Biochemist: How does a helical minibinder grip a site made mostly of loops, where acidic side chains crowd around exposed aromatic rings? The target is a plasmid pRiA4b Orf3-like domain-containing protein from Bacillota.

Target sequence: MAESYILKVSLGRGQWRRIQIPADATLHKFHQVIQRGFGLNDDHLYAFFMENKAWSRNGETYWSPVNDRGPFADKVKLLRLNLMPKQKFLYLFDFGEEWRFTVTFEKSAEEVAVAKVIAGKGELLEQYPEGE

Starting binder: DPREEGLTPPERIEERRRRAARRLAYFIAKVSERIVKRAEIMAALKEARRRAGGGPSTEADELELQFDGLVAATIDYYIVFKRRSREAAERLRQ

Predicted complex (target, then binder):
Amino acid sequence: MAESYILKVSLGRGQWRRIQIPADATLHKFHQVIQRGFGLNDDHLYAFFMENKAWSRNGETYWSPVNDRGPFADKVKLLRLNLMPKQKFLYLFDFGEEWRFTVTFEKSAEEVAVAKVIAGKGELLEQYPEGE
Amino acid sequence: DPREEGLTPPERIEERRRRAARRLAYFIAKVSERIVKRAEIMAALKEARRRAGGGPSTEADELELQFDGLVAATIDYYIVFKRRSREAAERLRQ
């Protein structure tokens, strides 16, 4: 019986989503849920910086599966991160634009079959201004 | 296409031209910004190394990783621009 994690993902002022995701899901799956939750197109490289600081080498970093070097986000499960309540880490999407999302681990919760956004604030983002 | 509702055929053609021009302008701006950003990061890295005098530097290490990441992602906007232009053209044919 796999528990779930509740994580808040914030881009700042009025832009956040709260996600419930199986604890045995990978960081890559979590990335995909973040992308959908904010209306992003999953078309750039990304990384998770567990030190909660972009480009830090002082902690673990987990990279897009298509990055030239790992460790890779699709090879690590959330439950293996040993997250503590209120622990923060950074999700960096697009190494040119550097969309920086602060992730806060809030708590464990009961099992769910599928990851889902359970709360949020702010409109979907407009990644490309033309609206294609 | 909602952006073309209520438009005459000539107005649709002009609207499509404006959108294509905006996509190209956006692409050019983003490539330009990345070129400048790469130069800025490299200058900062050289300065951080100079201050460290050949010794260890957390700042230099972070700038190195950022530069490597930016280099790895340089072509992203070109690929995205080509994909979106192709998709827009396909919608017009249907």
């Amino acid at each position: 019986m796999a528990e779930s994690y509740i994580l808040k993902v914030s881009l700042g002022r009025g832009q956040w989503r709260r996600i419930q995701i199986p604890a045995d899901a990978t960081l890559h799956k979590f990335h995909q849920v973040i992308q959908r939750g904010f209306g992003l197109n999953d078309d750039h490289l990304y990384a998770f910086f567990m030190e909660n600081k972009a480009w830090s080498r002082n902690g673990e970093t987990y990279w897009s599966p298509v990055n030239d070097r790992g460790p890779f986000a699709d090879k690590v499960k959330l439950l293996r991160l040993n997250l503590m309540p209120k622990q923060k880490f950074l999700y960096l999407f697009d190494f040119g634009e550097e969309w920086r999302f602060t992730v806060t681990f809030e708590k464990s919760a009961e099992e769910v079959a599928v990851a889902k956004v359970i709360a949020g604030k702010g409109e979907l983002l407009e990644q490309y201004p033309e609206g294609e | 296409d909602p952006r073309e509702e209520g438009l005459t055929p000539p107005e649709r053609i002009e609207e499509r031209r404006r959108r294509a021009a905006r996509r190209l302008a956006y692409f050019i701006a983003k490539v330009s910004e990345r070129i400048v950003k790469r130069a800025e990061i490299m200058a900062a890295l050289k300065e951080a190394r100079r201050r460290a005098g050949g010794g260890p530097s957390t700042e230099a290490d972070e700038l190195e990783l950022q530069f490597d990441g930016l280099v790895a992602a340089t072509i992203d906007y070109y690929i995205v621009f080509k994909r979106r232009s192709r998709e827009a053209a396909e919608r017009l044919r249907q």

Structural biologist: It has to cover those rings while accommodating the charges beside them. Every structure and binding verdict here comes from computation, not experiment.

Biochemist: Take Y77R, in the binder's second helix. Tyr77 rests against the target's His44 and hydrogen-bonds to its Asp94 and Glu97.

Structural biologist: The design ranks far worse, with no reliable placement on the target. Arginine might seem suited to those acids, but the tyrosine ring probably supplies a fit it cannot copy.

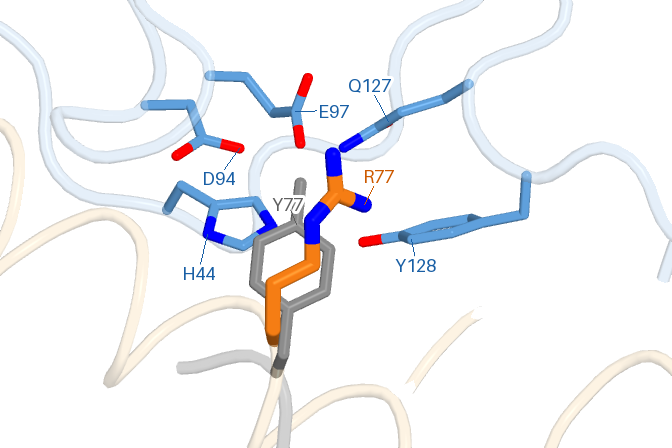
Y77R overlaid on the earlier pose, with the old side chain gray, the new one orange, and target His44, Asp94 and Glu97 blue. Throughout, dashed lines are the polar contacts of just the one model drawn; some don't hold up in repeat predictions, and the text doesn't count them.

Biochemist: What about R19E, in the first helix? Arg19 has no lasting contact with the target.

Structural biologist: It is predicted to impair binding severely, and the binding mode becomes uncertain. The contacts don't explain this, though reversing a charge could be costly near so acidic a partner.

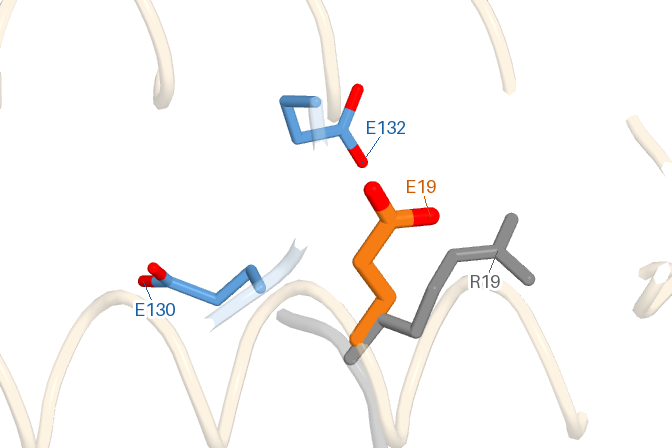
R19E overlaid on the earlier pose, with target Glu130 and Glu132.

Biochemist: And A73I? Ala73, in the second helix, sits against the target's Phe95.

Structural biologist: That ranks far below the starting design, and no convincing complex emerges. The branched, nonpolar side chain may be too awkward for this space.

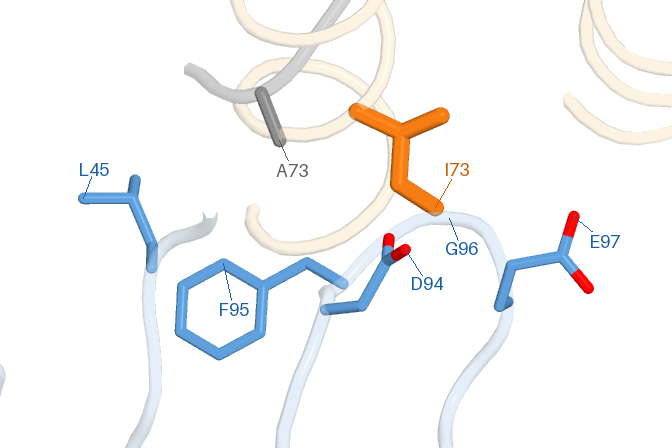
A73I overlaid on the earlier pose, with target Leu45, Asp94 and Phe95.

Biochemist: How does A73D fare, replacing that same methyl group against Phe95?

Structural biologist: It is predicted to stabilize the complex and becomes the best design so far. Asp73 touches the target's His44, Leu45 and Phe95, hydrogen-bonding to His44 and the Leu45 backbone. Those bonds apparently outweigh having the target's Asp94 nearby. Elsewhere, binder Arg84 gains a hydrogen bond to the target's Asn41 backbone, while binder Arg83 loses its salt bridge to Asp43.

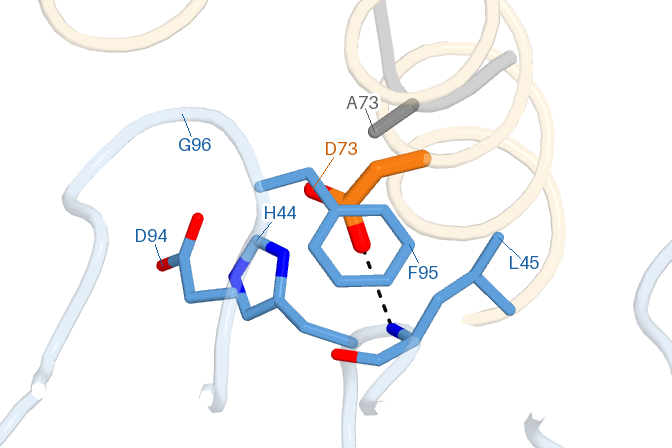
A73D with target His44, Leu45, Asp94 and Phe95.

Biochemist: With Asp73 in place, what does Y77R do? Tyr77 now just leans on the target's His44.

Structural biologist: Again it ranks far worse. Arg77 touches and hydrogen-bonds to His44, but binder Val80 loses contact with the target's Asp43, and binder Arg84 loses its bond to Asn41. The tyrosine may help seat this stretch of helix.

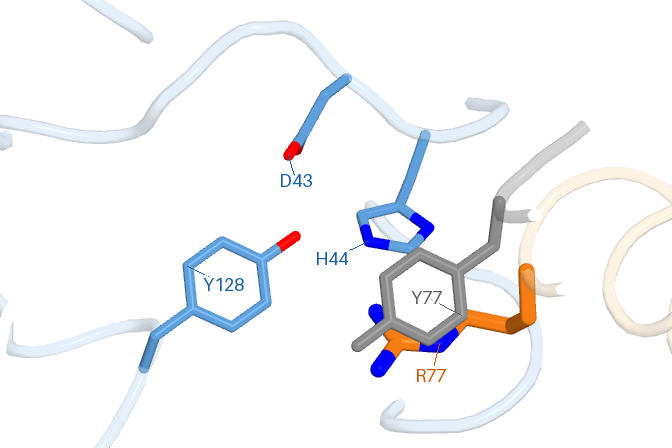
Y77R with target Asp43, His44 and Tyr128.

Biochemist: Consider D73Y. Asp73 has its hydrogen bonds to the target's His44 and Leu45, and touches Phe95.

Structural biologist: The prediction is a greatly destabilized complex with no dependable arrangement. A ring is probably too large here, which fits the isoleucine result.

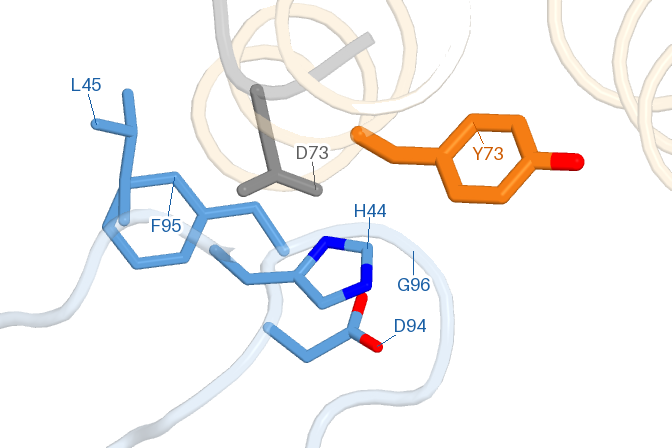
D73Y overlaid on the earlier pose, with target His44, Leu45 and Phe95.

Biochemist: What of L65D? Leu65, earlier in that helix, lies against the target's Trp55, Arg57 and Trp63.

Structural biologist: The ranking hardly moves, so leucine stays. Asp65 forms salt bridges with the target's Arg57 and Arg69. Binder Asp61 also pairs with Arg57, while binder Glu62 loses its bridge to Lys53. Ion pairs seem to compensate for the lost hydrophobic contact.

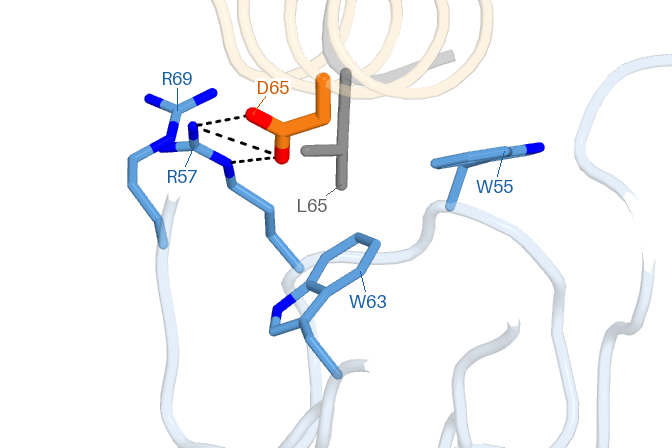
L65D with target Trp55, Arg57, Trp63 and Arg69.

Biochemist: And Y77K, replacing the ring that rests on the target's His44?

Structural biologist: Predicted binding is badly impaired. Lys77 contacts and hydrogen-bonds to His44, yet binder Arg84 again loses its bond to the target's Asn41. Flexible cations appear to be poor replacements for this ring.

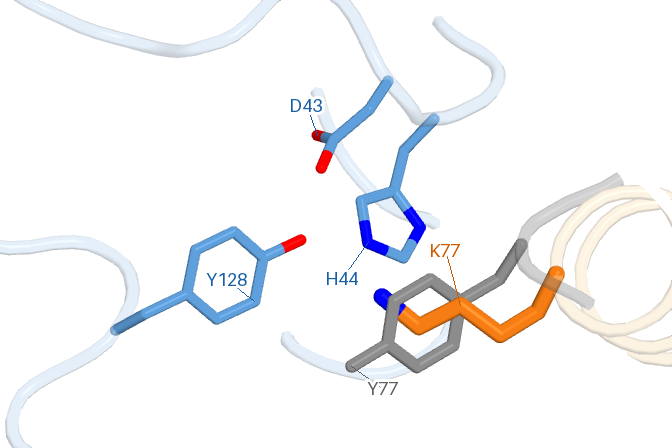
Y77K with target Asp43, His44 and Tyr128.

Biochemist: How about D73K? The aspartate bonds to the target's His44 and Leu45, but lies near its like-charged Asp94.

Structural biologist: It ranks far worse, and the binder finds no well-defined position. Lysine is probably too long, and it cannot accept hydrogen bonds as aspartate does.

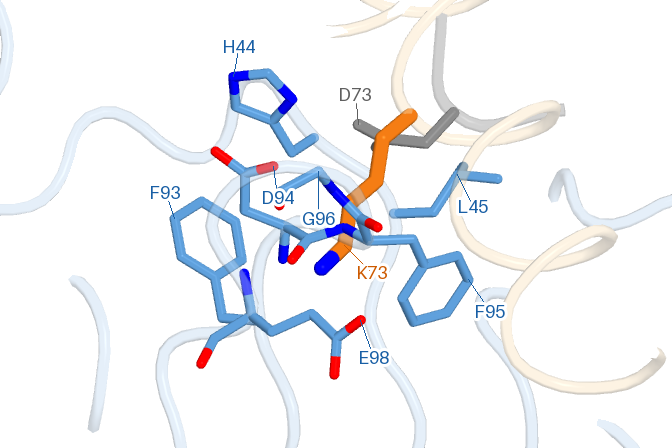
D73K overlaid on the earlier pose, with target His44, Leu45, Asp94 and Phe95.

Biochemist: One helical turn along, what does D76Y do? Asp76 touches the target's Leu45.

Structural biologist: This substitution is predicted to improve binding, and joins Asp73 in the best design so far. Tyr76 spreads across the target's Asp43, His44, Leu45 and Val66. The ring likely buries more surface, and removing a negative charge near Asp43 may help too.

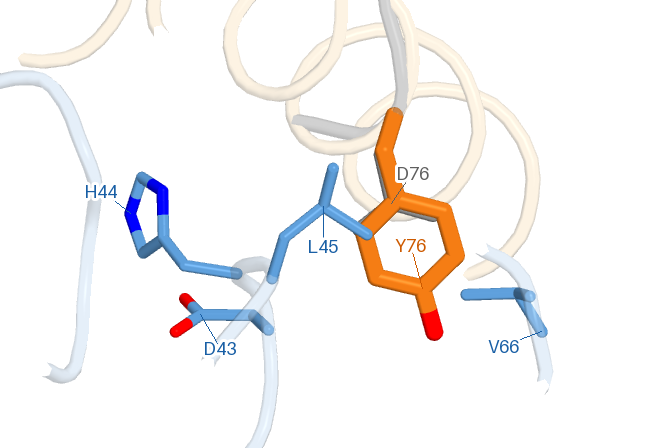
D76Y with target Asp43, His44, Leu45 and Val66.

Biochemist: What about T58V? Thr58, in the second helix, makes no consistent contact with the target.

Structural biologist: The design ranks about level, and threonine is kept. Valine makes no regular contact either, which probably explains the indifference.

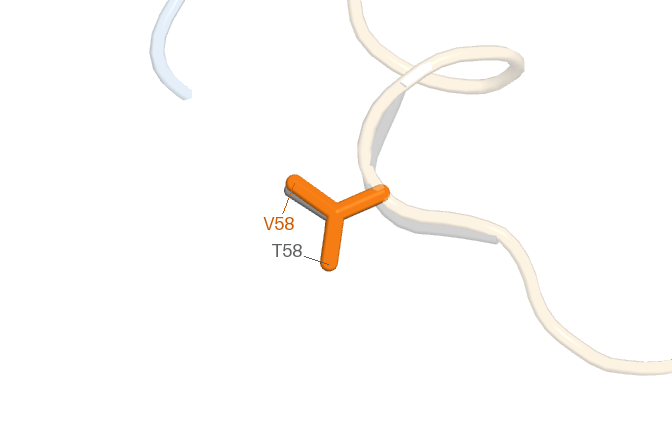
T58V, with no target residue close enough to draw.

Biochemist: And Y26R, in the first helix? Tyr26 lies against the target's Tyr128 and Pro129 and hydrogen-bonds to its Gln127 backbone.

Structural biologist: Predicted stability is essentially unchanged, so tyrosine remains. Arg26 still touches Tyr128 and bonds to the target's Gly131 backbone instead. Binder Lys30 gains a salt bridge to the target's Asp94, while binder Arg34 loses a hydrogen bond to His44. These exchanges seem to cancel.

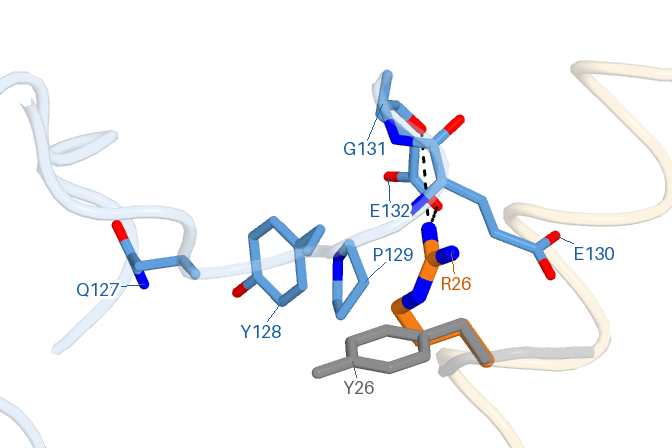
Y26R with target Gln127, Tyr128, Pro129 and Gly131.

Biochemist: What happens with Q66K? Gln66, in the second helix, touches the target's Trp55 and hydrogen-bonds to its Glu98.

Structural biologist: It ranks much the same and is not adopted. Lys66 keeps the Trp55 contact and forms a salt bridge with Glu98. The cost of stripping water from the charges may offset the extra attraction.

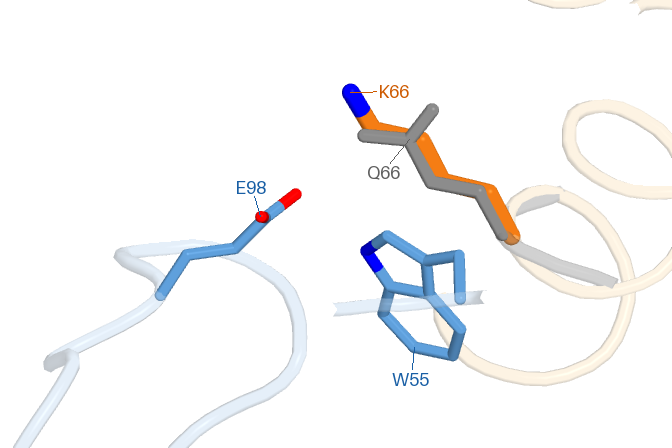
Q66K with target Trp55 and Glu98.

Biochemist: And R22A? Arg22, in the first helix, only grazes the target's Gly131.

Structural biologist: Predicted binding holds steady, and arginine is retained. Ala22 touches the target's Glu130, so one marginal contact apparently replaces another.

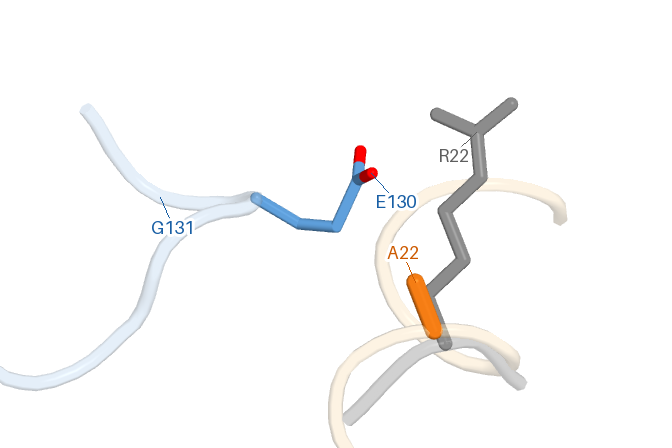
R22A with target Glu130 and Gly131.

Biochemist: What does D73N do? Asp73 still bonds to the target's His44 and Leu45, beside Phe95 and Asp94.

Structural biologist: The two rank about equally, so aspartate stays. Asn73 touches all four residues and hydrogen-bonds to Asp94 and the backbones of Leu45 and Phe95. This suggests that compact shape and hydrogen bonding matter more here than charge.

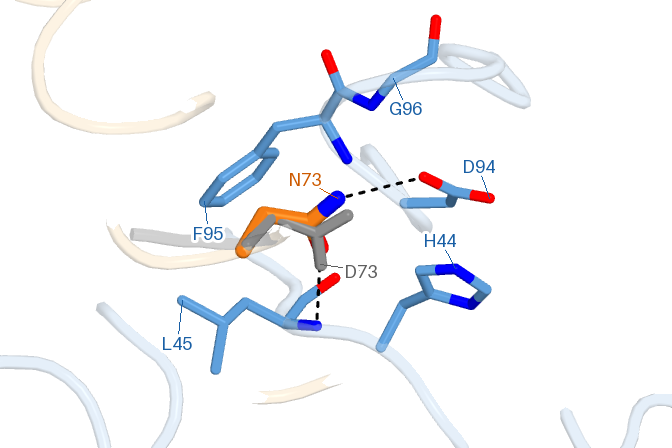
D73N with target His44, Leu45, Asp94 and Phe95.

Biochemist: And E33Q? Glu33, in the first helix, sits near the target's like-charged Glu97.

Structural biologist: There is no appreciable change in rank, and it is not carried forward. Gln33 just brushes Glu97, while binder Arg3 gains a hydrogen bond to the target's Glu132 backbone. The repulsion was probably minor.

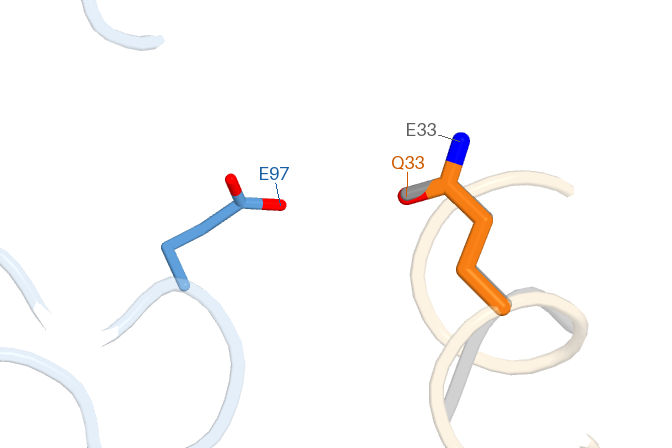
E33Q with target Glu97.

Biochemist: Which design is best overall?

Structural biologist: The one carrying A73D and D76Y, which ranks far better than the start and has a confidently predicted interface.

Its sequence: DPREEGLTPPERIEERRRRAARRLAYFIAKVSERIVKRAEIMAALKEARRRAGGGPSTEADELELQFDGLVADTIYYYIVFKRRSREAAERLRQ

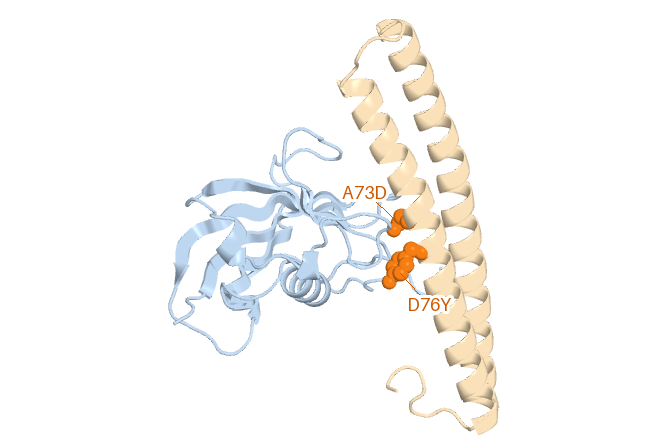
The final complex, with the target pale blue, the binder pale orange, and side chains that differ from the start as orange spheres.

Biochemist: So what does this target want from a binder?

Structural biologist: The predictions favor a helix seated against the target's His44, Leu45 and Phe95. Binder position 73 does best with a compact hydrogen-bonding side chain, aspartate or asparagine. Position 76 prefers tyrosine to aspartate, reaching the target's Val66, and position 77 favors its tyrosine against His44.

Around that core, binder Lys30, Arg34 and Lys37 pair with the target's Glu97, Asp94 and Glu98 in the model, though their importance is untested. Binder positions 26, 65 and 66 accept the charged replacements tried, each finding polar partners without a net gain.

The predictions argue against isoleucine, tyrosine or lysine at binder position 73, arginine or lysine at 77, and glutamate at 19. Despite the site's acidity, they favor a close fit over added positive charge.